# Mutating a minibinder against a Montyvirus helix-turn-helix protein

The target is a helix-turn-helix DNA binding domain protein from Montyvirus.

Target sequence: MSEQTTQEEIYQELARLRTAATEVRKLYSKVIDLRDASERLRVYPEINDNDWLRITTGAAYAHLDNGRKLLRDLYEELDNKVKELRP

Starting binder sequence: MEEFVEYAIGFARLADGFWGSLEKLERGESPDPDKEKEVARRKKKEFKDFLAKFLKLAEQYDDSIEGNIDVFKYILEFEEFRIKILKELAASR

A model of the two together, with the target as the first chain:
């Protein structure tokens, strides 16, 4: 295969990785918004006085914050892969 | 990306717990049972649709970058749905 074909494969991979990084950034912002929204709900007695809703809301907050950390790590991985492919 | 698998398992546990919360509300185990029972009954049907979609995605999971992004999108759609339900319950008082 020609050097031109190899260069096109690199450009396509860079486009794929940059697209994924953009999606991860959008998800990162959204997970923060949902985590914070879940925390604000804890002040309502309809939620806090119901043991089941209180416990599941608290667990959801923790799970969303863990998702934030995973998305941060994924973004860093994608950023590193892009740097490795750039001339 | 074993951490993504563990994250998805954690989500499944949260979804199961929230389902149990909706069942308790449906049975009238709440401070305002008539209104919360109606909300829970309506939302259980929507919840089943979300869960079915998630289980189908889990069967096709391949631990790729795109696959993990798709799983995250579904999880956040469910969390958005859960927050909407909780807001409806808070407003019912």
């Amino acid at each position: 295969m020609s050097e031109q074909t190899t260069q096109e494969e690199i450009y396509q991979e860079l486009a794929r990785l940059r697209t994924a990084a953009t999606e991860v950034r959008k998800l990162y912002s959204k997970v923060i918004d949902l985590r914070d929204a879940s925390e604000r709900l804890r002040v309502y007695p309809e939620i806090n006085d119901n043991d089941w809703l209180r416990i599941t809301t608290g667990a959801a907050y923790a799970h969303l914050d863990n998702g934030r950390k995973l998305l941060r790590d994924l973004y860093e991985e994608l950023d590193n892969k892009v740097k490795e492919l750039r001339p | 990306m074993e951490e993504f698998v563990e994250y998805a398992i954690g989500f499944a546990r949260l979804a199961d717990g929230f389902w149990g919360s909706l069942e308790k509300l449906e049975r009238g185990e709440s401070p305002d049972p008539d209104k919360e029972k109606e909300v829970a009954r309506r939302k259980k049907k929507e919840f089943k649709d979300f869960l079915a979609k998630f289980l189908k995605l889990a069967e096709q999971y391949d631990d790729s970058i795109e696959g993990n992004i798709d799983v995250f999108k579904y999880i956040l759609e469910f969390e958005e749905f859960r927050i909407k339900i909780l807001k409806e319950l808070a407003a019912s008082r």

Nothing here is measured in a laboratory: every structure is computed, and every mutation is judged from its predicted interface.

## E3F and Y7T

The E3F/Y7T form of the binder is predicted to grip the target less tightly than the starting design, our first running best. In the binder's helix 1, Y7 hydrogen-bonds with target H63 and lies against H63, N66, G67 and L70. Threonine only grazes L70. F3 keeps the contact E3 has with target L70 and removes a negative charge near target D73. Losing the tyrosine plausibly outweighs that relief, although the pair does not separate the effects.

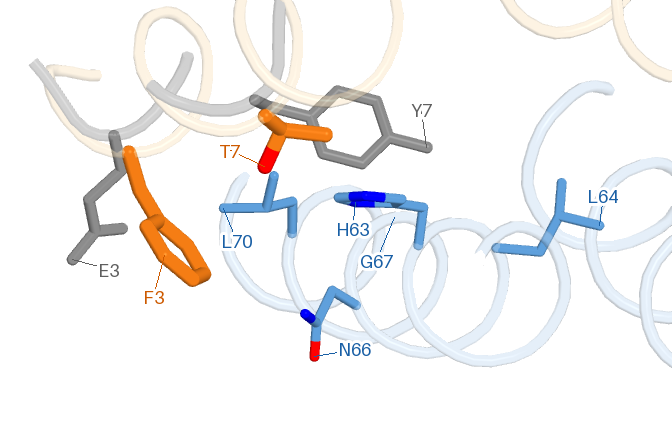
Y7T and E3F near target H63, N66, G67 and L70, with old side chains in gray, new ones in orange and target residues in blue. Dashes in these pictures mark polar contacts in a single prediction; the discussion ignores those that don't recur across predictions.

## E79L

If we make E79L, predicted binding falls sharply. E79, in the binder's helix 3, rests against target L64. Leucine might seem a natural partner for another leucine, yet the mutant has no reliable bound pose. The contacts do not explain why, and the running best keeps E79.

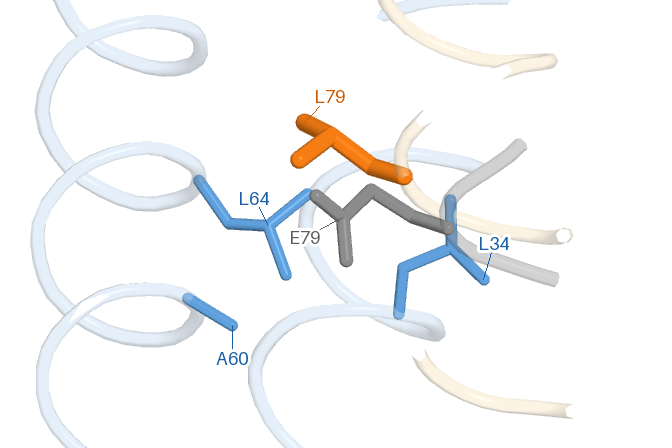
E79L beside target L34, A60 and L64.

## F18K and L86E

Modelled binding after F18K and L86E is greatly reduced. Binder F18, in helix 1, only brushes target T56, while L86, in helix 3, meets target L41. Each mutation puts a charge in place of a hydrophobic side chain, which could disturb the interface or the binder's own fold. No convincing complex emerges, so we cannot apportion the loss, and neither is kept.

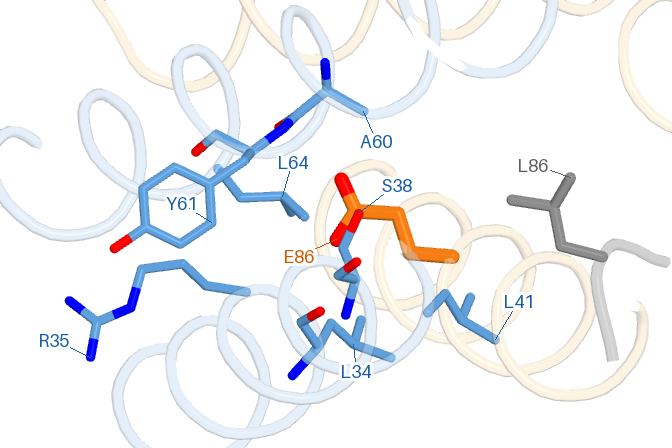
L86E laid onto the earlier design's pose, near target L34, S38 and L41.

## K73A

K73A probably gives a much worse binder, with no dependable pose in the prediction. Lysine combines a long nonpolar stem with a charged tip, and K73 in helix 3 uses both: it lies against target L27 and forms a salt bridge with target E23. Alanine is short and uncharged, which likely explains the loss. K73 stays.

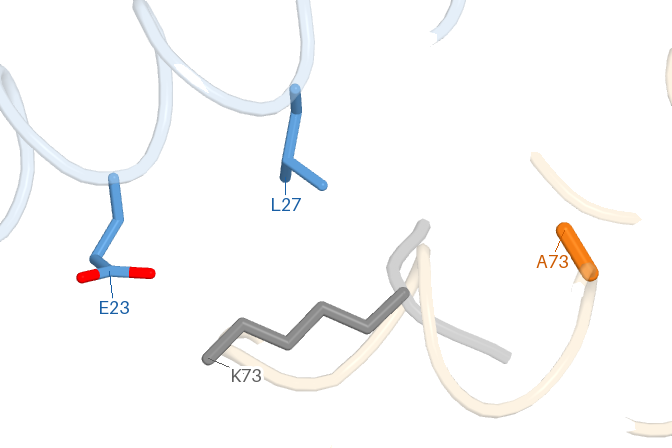
K73A laid onto the earlier design's pose, beside target E23 and L27.

## Y7R

Y7R is expected to make the binder inferior to the running best. Arginine still reaches target N66 and L70, but gives up the tyrosine's hydrogen bonding with H63 and its packing on H63 and G67. Other contacts rearrange: binder R82 gains a hydrogen bond to target T56, for example, while binder F4 leaves target L74. Length and polarity are apparently no substitute for tyrosine's flat ring and hydroxyl, so Y7 stays.

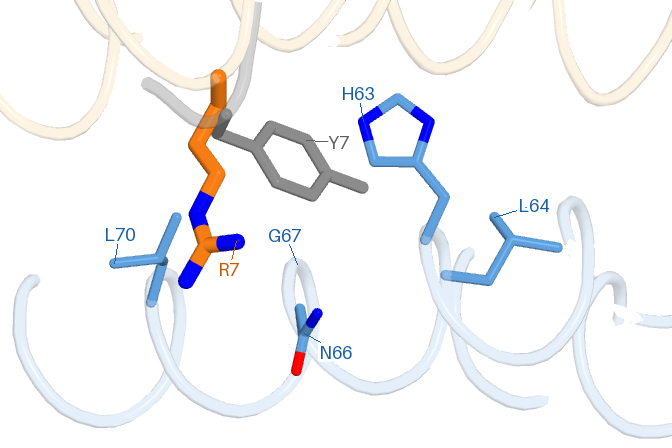
Y7R beside target H63, N66, G67 and L70.

## E66W

According to the prediction, the E66W mutant binds far worse than the running best and is discarded. Binder E66, in helix 3, packs against target R16 and forms a salt bridge with it. Tryptophan removes the charge and adds a large, rigid ring system. That bulk may be hard to accommodate, though there is no trustworthy pose in which to check.

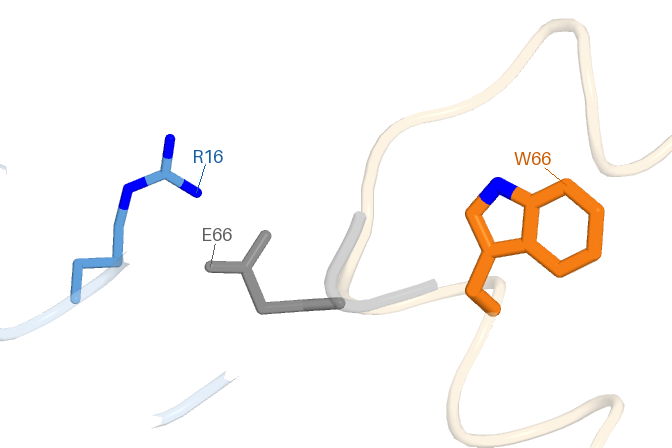
E66W laid onto the earlier design's pose, beside target R16.

## K24E

The K24E form is predicted to grip the target about as tightly as the running best. In the binder's helix 1, lysine and glutamate alike rest against target W52. Since reversing the charge matters so little, the contact probably relies on the nonpolar stem that both share. With nothing gained, K24 remains.

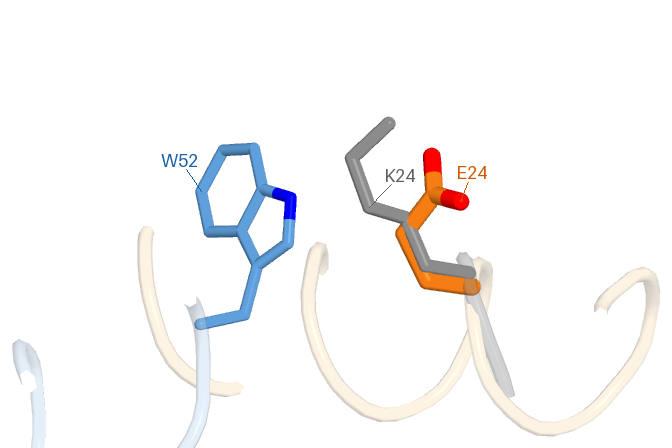
K24E beside target W52.

## A90K

With A90K, computed binding drops steeply. Binder A90, near the end of helix 3, sits against Y44 in a target loop. A methyl group allows a close approach to an aromatic ring, which the long, charged lysine may prevent. This remains an inference, because the mutant finds no reliable pose. A90 is retained.

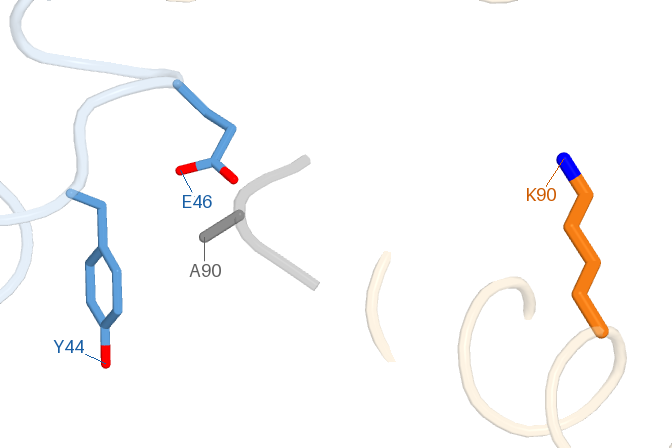
A90K laid onto the earlier design's pose, near target Y44 and E46.

## K24S and I83E

Predicted binding after K24S and I83E is much reduced, and neither is carried forward. Serine shortens the side chain facing target W52. Glutamate puts a charge into helix 3 where I83 meets the nonpolar target residues L34, A37 and L41. Burying a charge is costly, making I83E the likelier cause, but neither mutation is tested alone and the pair yields no credible pose.

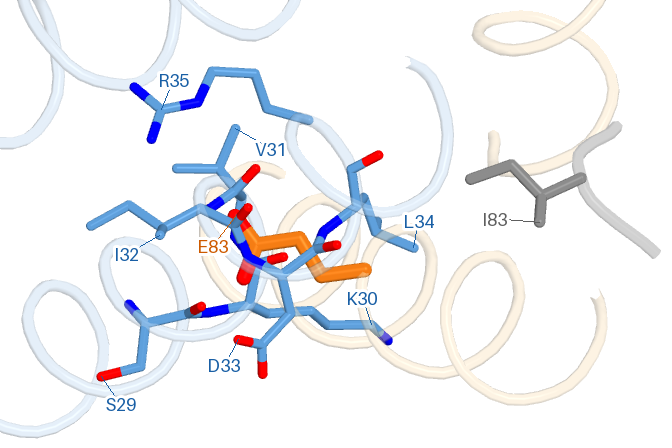
I83E laid onto the earlier design's pose, with target K30, V31, L34 and their neighbours.

## E2S and E36D

E2S with E36D probably gives a better binder, according to the model. Position 2 lies in the binder's opening loop and position 36 in helix 2, and neither holds a steady target contact before or after. The contacts therefore do not explain the gain, nor can we credit either mutation alone. Both enter the new running best.

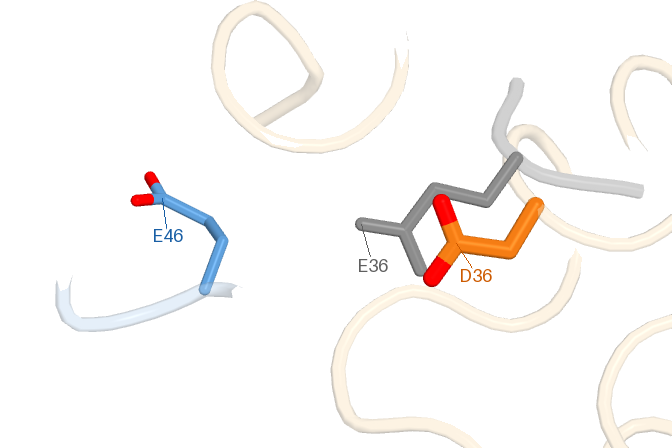
E36D, with target E46 also drawn.

## K24E and F72L

Together, K24E and F72L are expected to leave the binder inferior to the running best. E24 still meets target W52, now joined by binder S21. In helix 3, F72 lies against target G67 and L71, whereas leucine keeps only L71. Because K24E alone is neutral in the starting design, F72L is the probable cause. Glycine leaves a hollow on a helix surface, which a phenyl ring may cover better than leucine does. Neither mutation is kept.

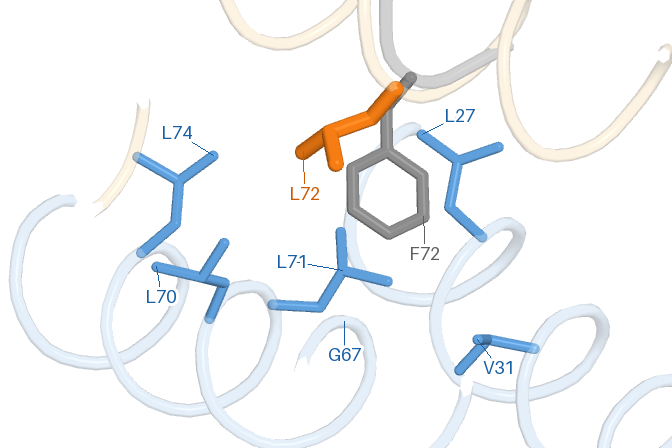
F72L among target L27, G67, L70 and L71.

## K24L and E66Q

According to the prediction, the K24L/E66Q mutant binds much like the running best, which it does not replace. L24 preserves the contact with target W52, as a nonpolar side chain should. Q66 loses both the salt bridge and the packing with target R16. Unless L24 compensates, that salt bridge is dispensable, suggesting that the trouble with E66W lies more in size than in lost charge.

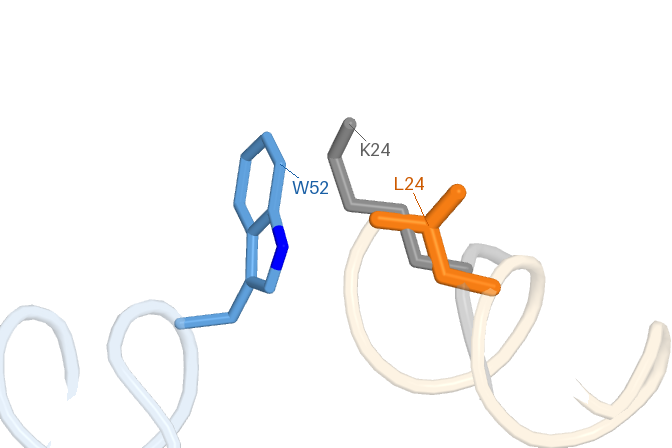
K24L beside target W52.

## K37R

The K37R form is modelled to hold the target about as tightly as the running best. This helix 2 position has no lasting target contact with either side chain, and the positive charge is conserved, so little change is to be expected. K37 remains.

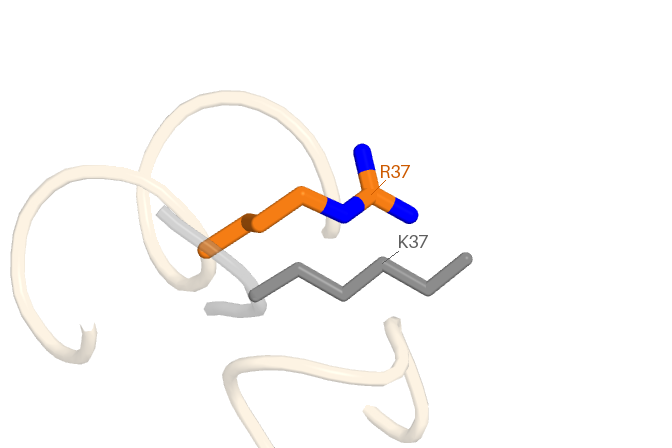
K37R, with no target residue close enough to be drawn.

## E79I and L89R

If we make E79I and L89R, predicted binding goes down markedly, and both are set aside. I79 touches target L64 just as glutamate does. Late in helix 3, R89 loses the faint contacts of L89 with target E46 and L53, while binder K87 gains one with target L41. These modest changes do not account for so large a drop. The E79L result casts suspicion on I79, but L89R may contribute too.

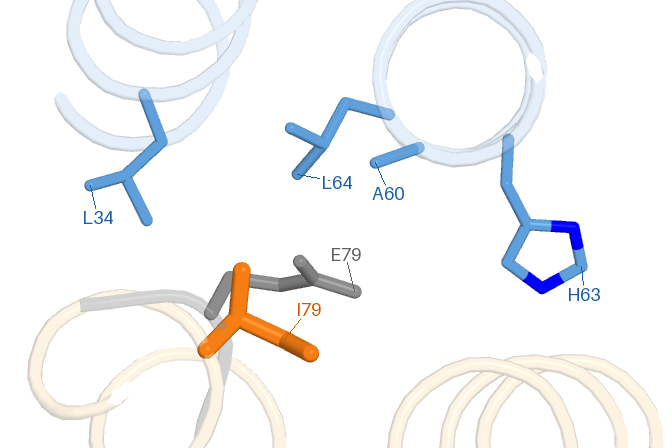
E79I near target L34, A60, H63 and L64.

## F11L

Computed binding after F11L is reduced. The backbone at this helix 1 position still hydrogen-bonds to target H63, and leucine even packs against the histidine. However, binder Y7, one turn away, loses a hydrogen bond to H63. The phenylalanine may help keep this group of residues aligned, and it stays in the running best.

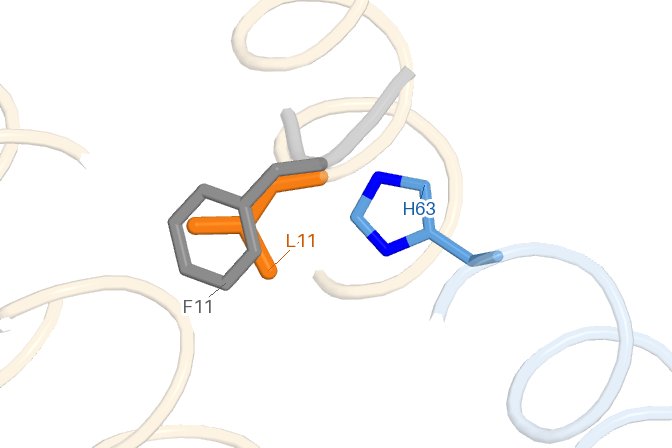
F11L beside target H63.

## E79F

E79F is probably a neutral change for predicted binding and is not adopted. The ring extends the contact from target L64 to A60 and H63. Binder R82 gains hydrogen bonding to target T56, while the backbone of binder F11 loses its bond to H63, so gains and losses may cancel. Position 79 evidently does not require a negative charge. Its poor results with leucine and isoleucine may instead reflect shape.

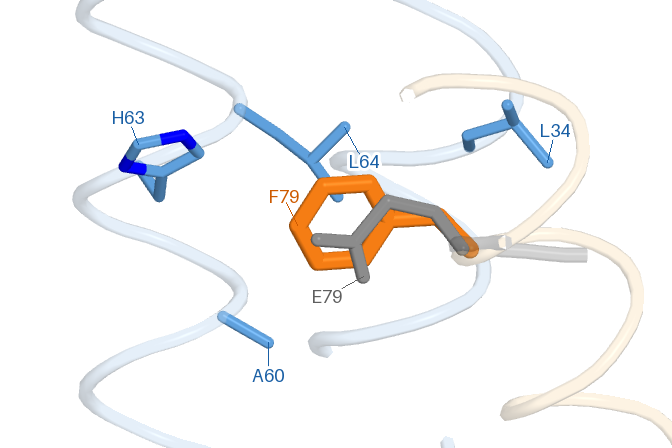
E79F near target L34, A60, H63 and L64.

## L76T

L76T is expected to make the binder superior to the running best. In helix 3, L76 touches target L27, K30, V31 and L34, whereas the smaller threonine keeps only K30 and L34. Binder E79 now reaches target L34, as binder E80 leaves it and binder I83 leaves target A37. Less bulk may let the helix settle more comfortably, although the contacts alone do not establish this. T76 joins S2 and D36 in the running best.

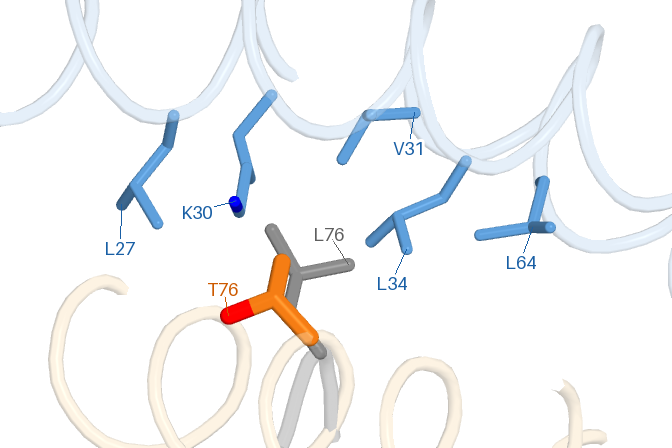
L76T among target L27, K30, V31 and L34.

## G10E and K37R

According to the prediction, the G10E/K37R mutant binds far worse than the running best, and neither mutation is kept. Binder G10, in helix 1, only skims target H63, and neither E10 nor R37 makes a steady target contact. The pose shifts, and binder Y7 loses hydrogen bonding with H63 and packing on target N66. Since K37R alone is neutral in an earlier background, G10E is the likely cause: there may be no room for a charged side chain where the helices approach.

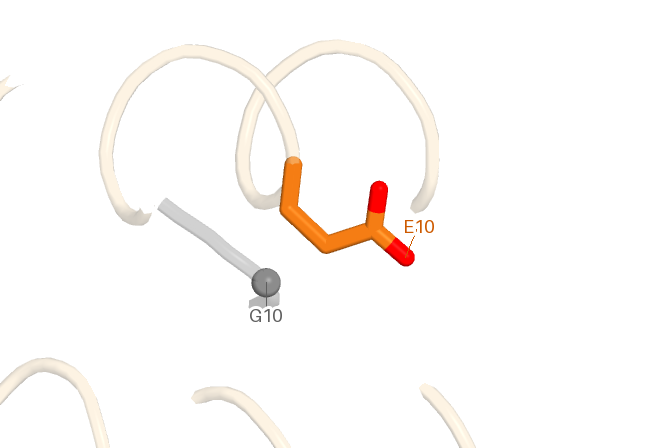
G10E with the old binder laid onto the new pose, and no target residue close enough to be drawn.

## G17I and F72W

The G17I/F72W form is predicted to grip the target far less tightly, with no reliable pose. Binder G17, in helix 1, lies just within reach of target T56, and F72 now nestles among target L27, G67, L70 and L71. Both mutations add bulk, so either could crowd the interface. We cannot tell which matters more, and the running best stands.

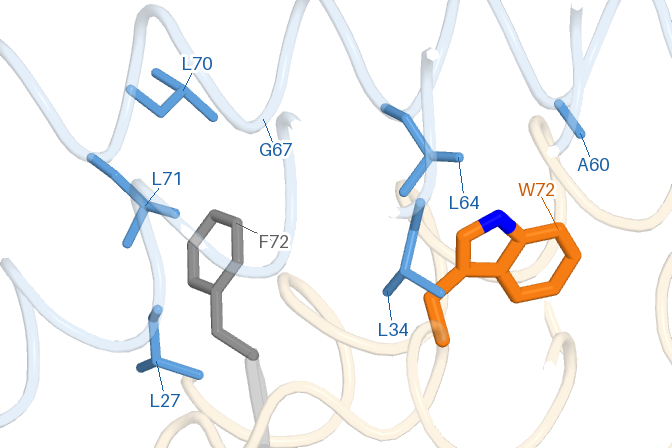
F72W laid onto the earlier design's pose, among target L27, G67, L70 and L71.

## The final design and what the target favors

The best design overall carries E2S, E36D and L76T. It is predicted to bind better than the starting design, with a confidently modelled interface.

Final binder sequence: MSEFVEYAIGFARLADGFWGSLEKLERGESPDPDKDKEVARRKKKEFKDFLAKFLKLAEQYDDSIEGNIDVFKYITEFEEFRIKILKELAASR

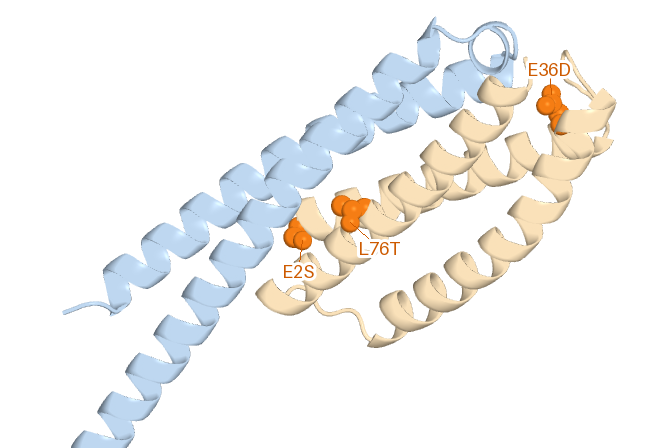
The final complex, with the target in pale blue, the binder in pale orange and the side chains changed by E2S, E36D and L76T as orange spheres.

The predictions favor an interface carried by the binder's helices 1 and 3. On helix 1, they prefer tyrosine at 7 and phenylalanine at 11, gathered around target H63, and apparently glycine at 10. Position 24 accepts lysine, glutamate or leucine against target W52.

On helix 3, they favor phenylalanine at 72 over target G67 and its neighbouring leucines, lysine at 73 for target E23 and L27, threonine over leucine at 76, and a small alanine at 90 against target Y44. Hydrophobic residues at 83 and 86, facing target L41, also seem preferred, though that evidence comes from paired mutations. Position 79 takes glutamate or phenylalanine, and position 66 appears to tolerate glutamine in place of glutamate.

The predictions argue against bulk at 66 and 90, branched aliphatic side chains at 79, charges on the nonpolar face of helix 3, and probably larger residues at glycines 10 and 17. Throughout, they appear to reward a close fit more than extra hydrophobic surface.